# Questions at the SixA interface: which side chains suit this target?

How does a small protein grip a surface that is greasy in the middle and positively charged around it? That is the problem posed by phosphohistidine phosphatase SixA from Opitutae. Target strand residues Val142, Val143, Trp145 and Phe146 offer hydrophobic surface, while Arg127, Arg140 and Arg144 bring positive charge. A binder has to cover the first without leaving the second unanswered.

Target sequence, possibly one domain of the protein: MELHLIRHAHAEDTVPDEARRLSPRGRRQARALARRLRATGEFAPAEVWHSTLRRARETAELLAPAAPEAIYRETTGLAPDDAPSAIARRLARARVPVAIVAHEPLLSALASRLVTGAAEPVVFHVRKASALALTRVGRRWVVRWFLPPEDGR

Starting binder, a 64-residue minibinder: MSEVDKIIFAAQLAEASKILAKNGDIEEAKYSLEMAKDIVKELGLSVEEFFELAEQYAEEYKKQ

Co-folded model of the target and the binder:
Amino acid sequence: MELHLIRHAHAEDTVPDEARRLSPRGRRQARALARRLRATGEFAPAEVWHSTLRRARETAELLAPAAPEAIYRETTGLAPDDAPSAIARRLARARVPVAIVAHEPLLSALASRLVTGAAEPVVFHVRKASALALTRVGRRWVVRWFLPPEDGR
Amino acid sequence: MSEVDKIIFAAQLAEASKILAKNGDIEEAKYSLEMAKDIVKELGLSVEEFFELAEQYAEEYKKQ
């Protein structure tokens, strides 16, 4: 079973935090990420879970061309400072491929928990507009690849 | 992926491998380590060069 951990793209530095929108650069990043995810031939989530924060929702919306058949779910428990345990338990019960659009430090803690069994020490870091790909092998998660943000040129 | 991104990712895989081996998850540790080694080989780096660059780039990467 496949899992993709995606950090939202660049956002405006405005208040309040939860309403911060993607910047023009962030929108370009998310569109490029969608094209690059499609090009891998390995991005086929059945469900996309995104945080309640606007920047994560907007990123997920711009990723839709890469997973047009996916069910998009606004999901609690994906805020930056949320503990990864609830999402990790939900993923353990998932029977379909999932992509998660969320934030640091949550994503790093989640990735480390899934791969090593503990949220700390943090081993993996997810940059804005990047994707970390994991696959379940038996009861374990292993990292398959990392798609960094586009360098721009 | 840039050379910097590849080096950082390989370093993350190597660290994951070390933790997995310590936990007794030997097959998972081997998987992560072999991926890291493949990246280092692809880059044409010696082990010494890899560790030097990984240490340097890890500090920069944390500032993002």

The binder's helix 1 runs over much of the site, with Phe9 on Val143, Trp145 and Phe146. Helix 2 lies near Val142 and Val143, and the end of helix 3 sits near Arg127. Nothing here was measured in a lab: the structures are computed, and each effect is called from how a structure prediction model rates the interface. Each design changes the working design, and its mutations are kept only if it is predicted to do better.

## Around the edges: Val123 and Phe124, Arg140, Pro148

Binder residue Gln12, on helix 1, packs against target Val123 and Phe124. If we swap in the p.Gln12Asn variant, does the binder hold onto the target any differently?

Yes, it is predicted to lose hold, so Gln12 stays. The model no longer places residue 12 with confidence, so no new contact can be read. Asparagine is shorter, and may not reach the patch as well.

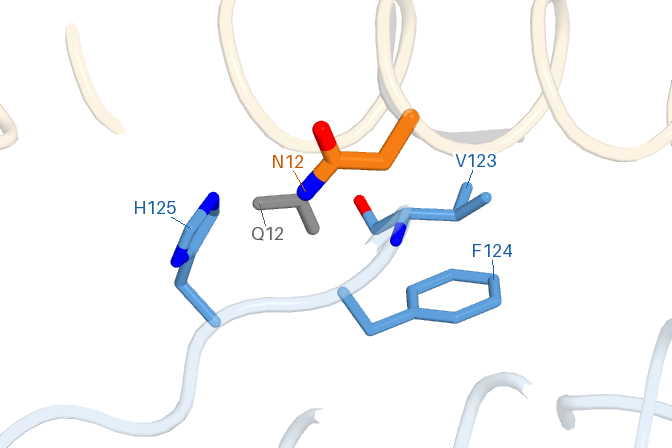
p.Gln12Asn, with the old side chain in gray, the new one in orange and target Val123, Phe124 and His125 in blue. Dashes in these pictures mark polar contacts in a single prediction; the text counts only contacts that most of the models share.

Asp25, in the loop after helix 1, forms a salt bridge with target Arg140. Would you expect p.Asp25Trp to destabilise the binder–target complex?

Yes, the complex is likely destabilised, and the mutation is dropped. Trp25 still lies against Arg140, but only by packing. Perhaps the arginine misses a polar partner.

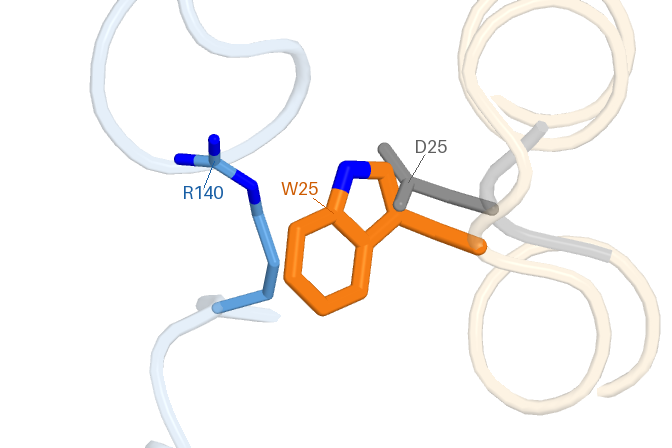
p.Asp25Trp beside target Arg140.

Met1, at the binder's start, packs on target Pro148. Would p.Met1Leu leave the binder binding the target any differently from the working design?

Yes, more weakly, by prediction, so Met1 remains. Yet Leu1 touches both Phe146 and Pro148, and Asp5 also gains contact with Phe146. The contacts don't explain this loss.

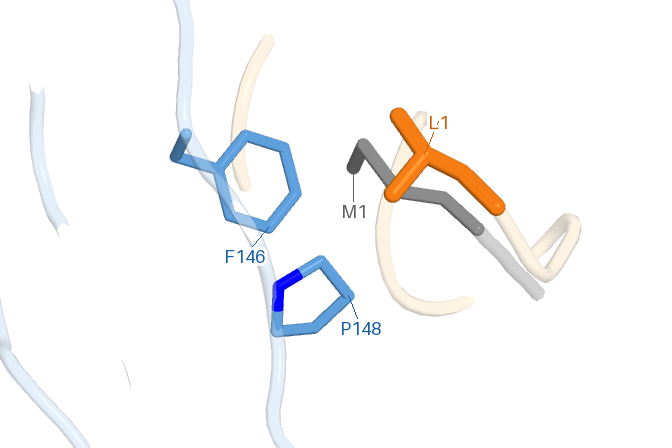
p.Met1Leu beside target Phe146 and Pro148.

Back at Asp25 and its salt bridge with Arg140, if we swap in the p.Asp25Ser variant, does the binder hold onto the target any differently?

Not really; the predicted hold is about the same, and the working design keeps Asp25. Ser25 forms a hydrogen bond to Arg140. A polar contact may be enough here, even without the negative charge.

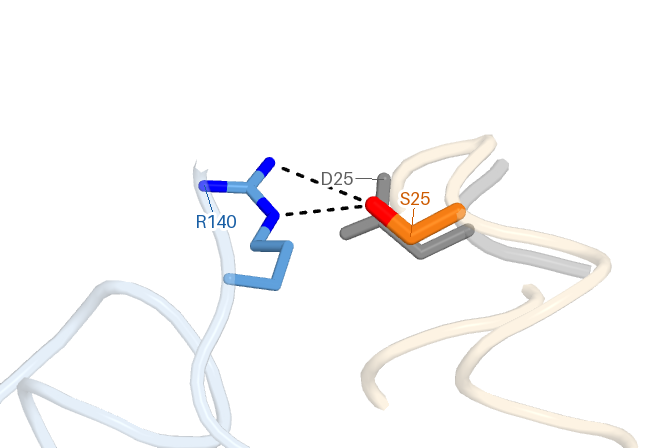
p.Asp25Ser beside target Arg140.

What of a residue that can offer Arg140 neither charge nor a side-chain hydrogen bond? Would you expect p.Asp25Pro to destabilise the complex?

Yes, the complex is likely destabilised, and Asp25 stays again. Pro25 only packs on Arg140. Met1 gains contact with Phe146, but Asn23 loses its hydrogen bond to the backbone of target Thr116. Losing polar contacts probably matters more than the added packing.

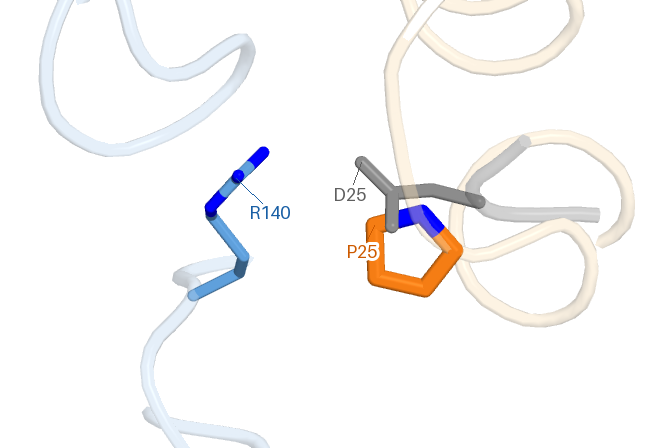
p.Asp25Pro beside target Arg140.

## Along helix 1: from Arg127 to Val115

Asp5 makes a salt bridge with target Arg127 and packs on Pro148; Gln12 covers Val123 and Phe124; Gln64, at the binder's far end, hydrogen-bonds to Arg127. Would p.Asp5Asn, p.Gln12Leu and p.Gln64Glu together leave the binder binding any differently from the working design?

Yes, more weakly, according to the model, and all three are dropped. None of the new residues has a reliable position. Asparagine lacks the charge that Asp5 offers Arg127, which may contribute, but this design cannot separate the three mutations.

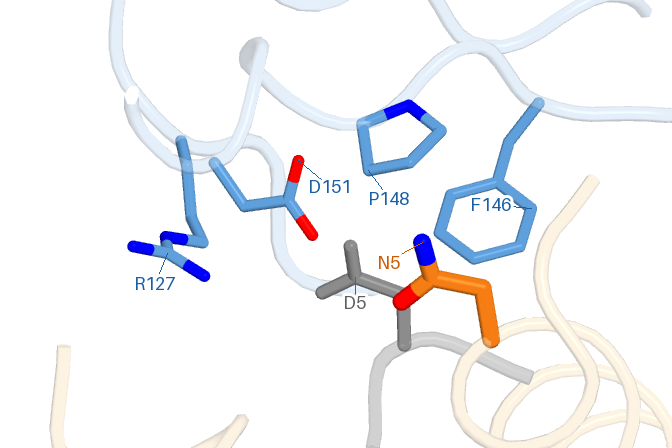
p.Asp5Asn beside target Arg127, Phe146, Pro148 and Asp151.

Leu20, further along helix 1, packs on target Val115. If we swap in the p.Leu20Phe variant, does the binder hold onto the target any differently?

Yes, it is expected to lose hold, so Leu20 remains. Phe20 actually touches more: Val115, Arg140 and Val142. Phe9 also reaches Phe124, and Tyr61 hydrogen-bonds to Arg127. Against that, Asn23 loses its hydrogen bond to the Thr116 backbone. The bulkier ring may disturb its surroundings, though the contacts alone don't settle it.

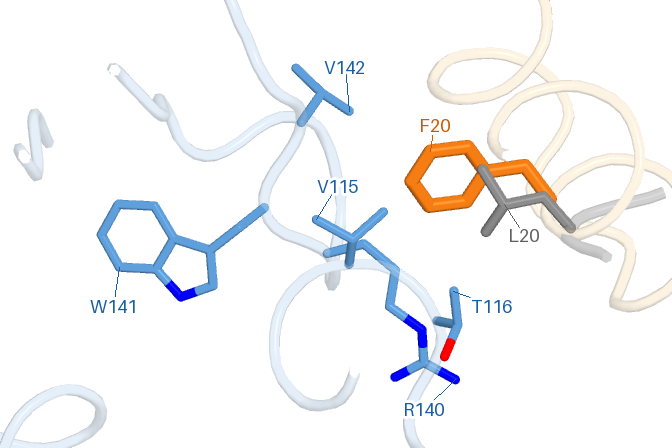
p.Leu20Phe beside target Val115, Thr116, Arg140, Trp141 and Val142.

Asp5, with its salt bridge to Arg127 and its packing on Pro148, can also be changed alone. Would you expect p.Asp5Ile to destabilise the complex?

Yes, the complex is likely destabilised, and by a large margin; Asp5 stays. The model has no dependable placement for Ile5. A greasy side chain cannot balance the charge of Arg127, which is a likely reason for the drop.

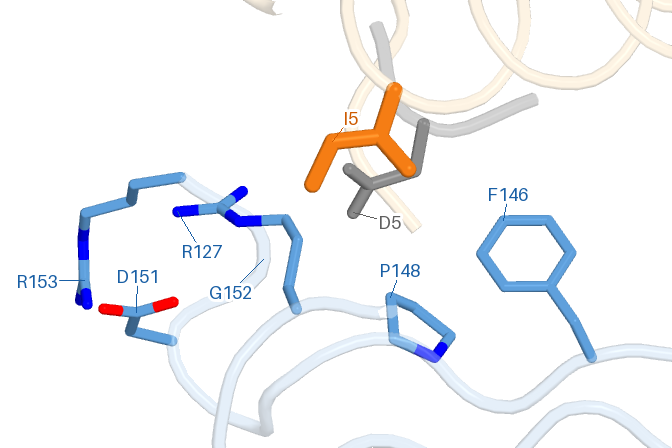
p.Asp5Ile beside target Arg127, Phe146, Pro148, Asp151, Gly152 and Arg153.

Gln12 packs on Val123 and Phe124, Tyr31 on helix 2 packs on Val142, and Glu60 on helix 3 has no steady target contact. Would p.Gln12Phe, p.Tyr31Glu and p.Glu60Asp together leave the binder binding any differently from the working design?

Yes, more weakly, the model predicts, and none is carried forward. The new residues cannot be placed with certainty. Glu31 would put a charge where Tyr31 met greasy Val142, a plausible cost, but the mutations' shares cannot be told apart.

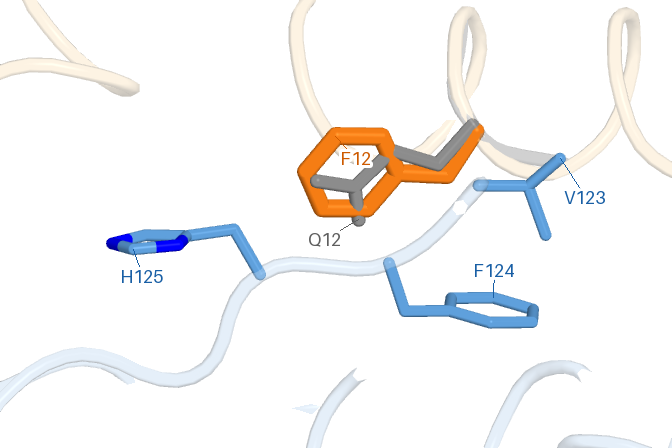
p.Gln12Phe beside target Val123, Phe124 and His125.

## Helix 2, helix 3 and the Val123–Phe124 patch

Now take Tyr31 and its packing on Val142 by themselves. If we swap in the p.Tyr31Gly variant, does the binder hold onto the target any differently?

Yes, it is predicted to hold on better, and Gly31 enters the working design. Gly31 has no steady contact with the target, and Met35 loses its packing on Arg144. Fewer contacts but a better rating: the contacts offer no explanation.

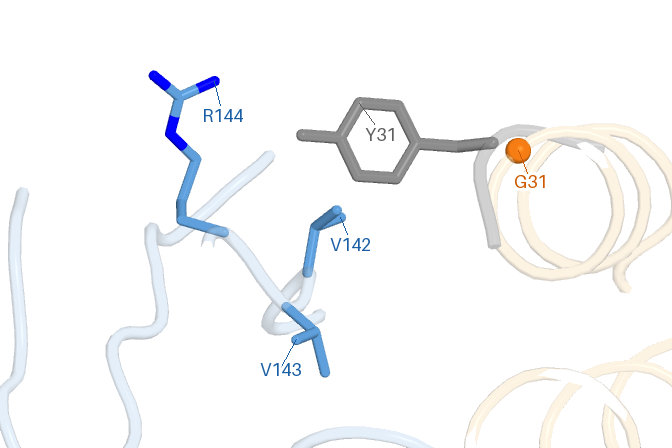
p.Tyr31Gly beside target Val142, Val143 and Arg144.

Glu52, on helix 3, has no steady contact with the target. Would you expect p.Glu52Lys, which reverses its charge, to destabilise the complex?

No, complex stability likely stays about the same, and the working design keeps Glu52. Lys52 makes no steady contact either, which fits the small effect.

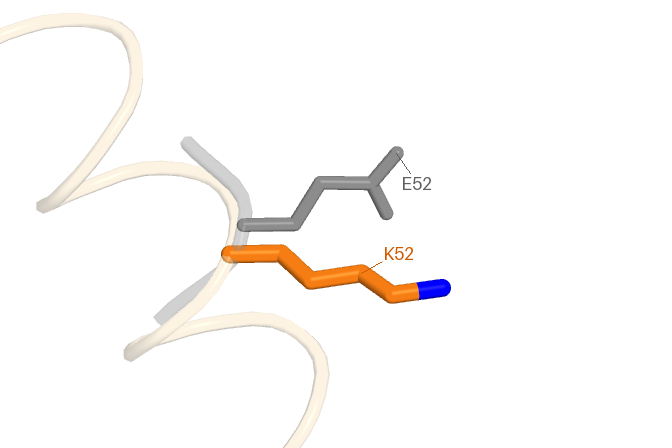
p.Glu52Lys, with no target residue close enough to be drawn.

Gln12 still rests on Val123 and Phe124. Would p.Gln12Lys leave the binder binding the target any differently from the working design?

Yes, far more weakly, by prediction, so glutamine stays. Residue 12 again has no trustworthy position. Lysine is long enough, but its positive charge probably suits this largely hydrophobic patch poorly.

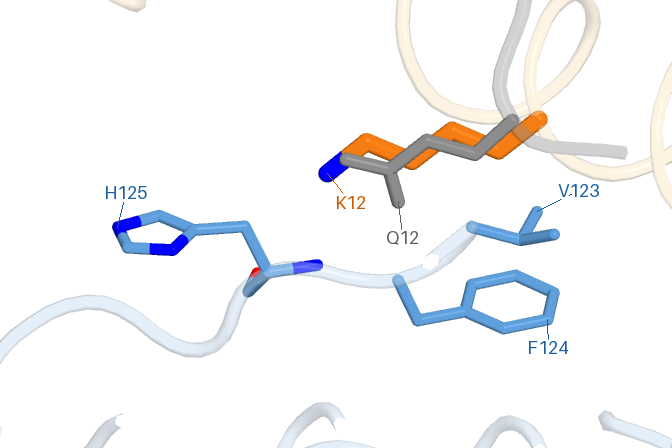
p.Gln12Lys beside target Val123, Phe124 and His125.

Would a greasy side chain suit Val123 and Phe124 better than Gln12 does? If we swap in the p.Gln12Leu variant alone, does the binder hold onto the target any differently?

Yes, it is predicted to lose much of its hold, and Gln12 is kept. No confident contacts can be read for Leu12. Leucine lacks glutamine's polar amide, so greasiness alone seems not to meet the need here.

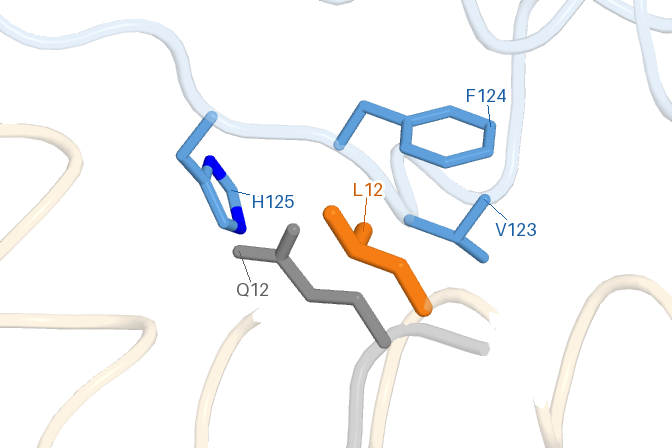
p.Gln12Leu beside target Val123, Phe124 and His125.

Leu13, next along helix 1, packs on Val143 in the working design. Would you expect p.Leu13Ile to destabilise the complex?

Yes, the complex is likely destabilised, and Leu13 stays. Ile13 packs on both Phe124 and Val143. Gln12 gains a hydrogen bond to the backbone of His125, and Gln64 one to Arg127, while Ala16 loses Phe124. On balance, these contacts don't account for the result.

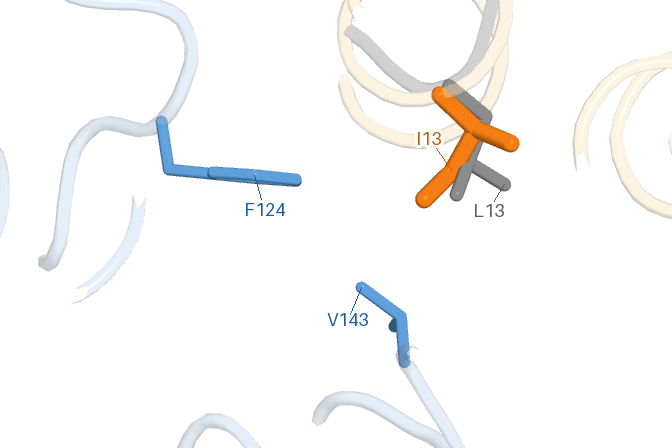
p.Leu13Ile beside target Phe124 and Val143.

Gln12 covers Val123 and Phe124, Met35 packs on Val143, and Glu28 now has no steady target contact. Would p.Gln12Tyr, p.Glu28Gly and p.Met35Glu together leave the binder binding any differently from the working design?

Yes, far more weakly, the model suggests, and all three are dropped. It gives no firm position to any of them. Glu35 would set a charge against greasy Val143, which may hurt, but no single mutation can be blamed.

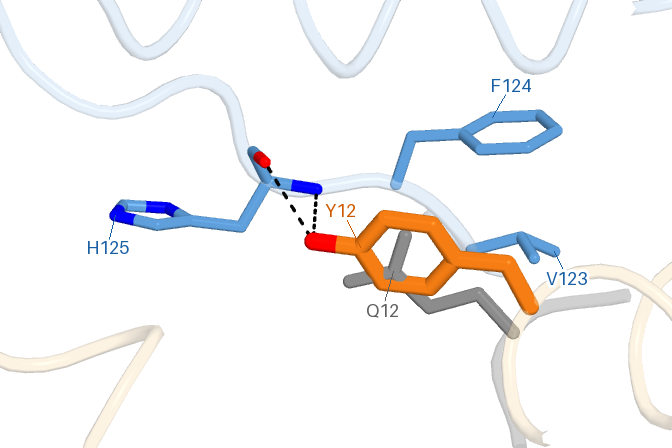
p.Gln12Tyr beside target Val123, Phe124 and His125.

## Helix 2 over Val115, Val142 and Val143

Ser32, on helix 2, has no steady contact with the target. If we swap in the p.Ser32His variant, does the binder hold onto the target any differently?

Yes, it is expected to hold on better, and His32 joins the working design. It packs on Val115, Val142 and Val143 and hydrogen-bonds to the backbone of Val143; Leu20 also regains Val115. A larger side chain that is both aromatic and polar probably suits this spot.

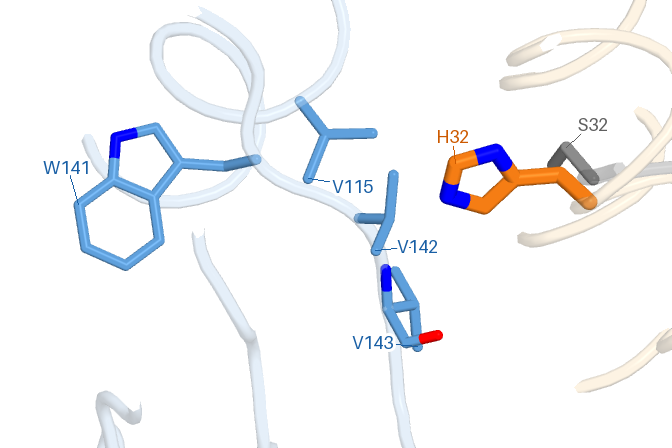
p.Ser32His beside target Val115, Trp141, Val142 and Val143.

Ala10 on helix 1, and Gly31 and Leu33 on helix 2, all lack steady target contacts. Would you expect p.Ala10Gly, p.Gly31Tyr and p.Leu33Ala together to destabilise the complex?

No, the complex is likely stabilised, and all three are carried forward. Tyr31, the starting residue, returns beside His32; it packs on Val142 and hydrogen-bonds to the backbone of Val143. Gly10 and Ala33 make no steady contact. Tyr31's new contacts may help, but the gain belongs to the set.

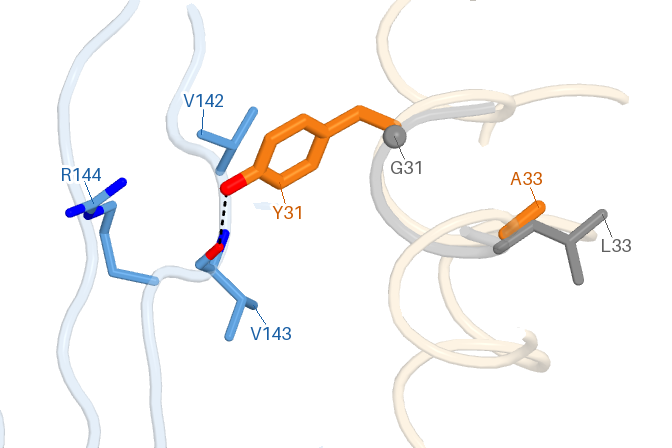
p.Gly31Tyr and p.Leu33Ala beside target Val142, Val143 and Arg144.

Glu15 packs on Val123, Tyr31 on Val142 and His32 on Val115, Val142 and Val143; Tyr31 and His32 also hydrogen-bond to the Val143 backbone. Would p.Glu15Asp, p.Tyr31Ile and p.His32Phe together leave the binder binding any differently from the working design?

Yes, more weakly, by prediction, and the working design is unchanged. Phe32 keeps all three valines, but both hydrogen bonds are gone, and Asp15 and Ile31 make only marginal contact. Phe9 and Leu13 gain Phe124. The lost polar contacts may matter, though the mutations are not separated.

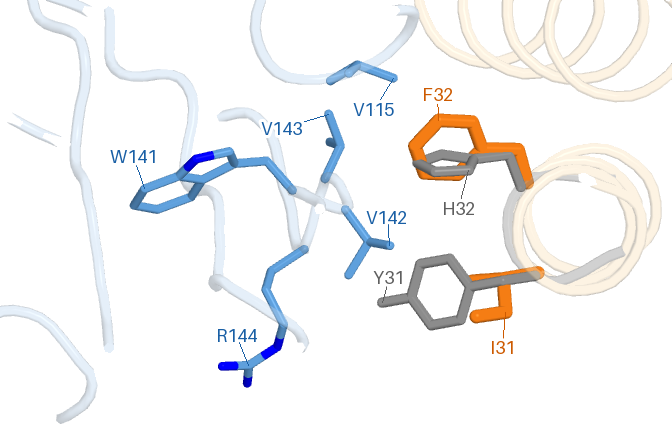
p.His32Phe and p.Tyr31Ile beside target Val115, Trp141, Val142, Val143 and Arg144.

## The whole complex

Which design ends up best? It is the one carrying p.Ala10Gly, p.Ser32His and p.Leu33Ala relative to the start, with Tyr31 back in place. It is predicted to bind far better than the starting design, though whether it binds at all is untested.

Final binder: MSEVDKIIFGAQLAEASKILAKNGDIEEAKYHAEMAKDIVKELGLSVEEFFELAEQYAEEYKKQ

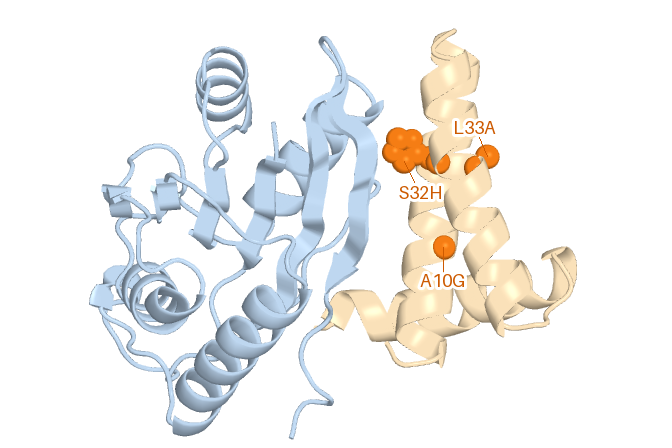
The whole final complex, with the target in pale blue, the binder in pale orange and the side chains that differ from the start as orange spheres.

## What this target wants from a binder

Where does the interface seem to be decided? The predictions favor a negative charge at binder position 5, facing target Arg127: isoleucine there is rated far worse, and asparagine also sits in a weaker design, though with other changes. At position 25, facing Arg140, they favor a polar side chain. Aspartate and serine rate about equally, while tryptophan and proline rate worse.

Position 12, over Val123 and Phe124, favors glutamine. Asparagine, lysine and leucine each rate worse alone, and phenylalanine and tyrosine appear only in weaker combinations. Both reach and an uncharged polar end may matter.

What of the greasy surface? Leucine is favored over phenylalanine at position 20, over isoleucine at 13, and methionine over leucine at 1, even though the replacements keep or add contacts. More contact is not reliably better.

On helix 2, histidine at position 32 is favored over serine, combining packing on the valines with a hydrogen bond to the Val143 backbone. Position 31 is less clear: glycine beats tyrosine before His32 arrives, yet tyrosine returns in a better design alongside two other changes. What should be avoided, then? The predictions caution against losing the polar partners of Arg127 and Arg140, and against disturbing Gln12.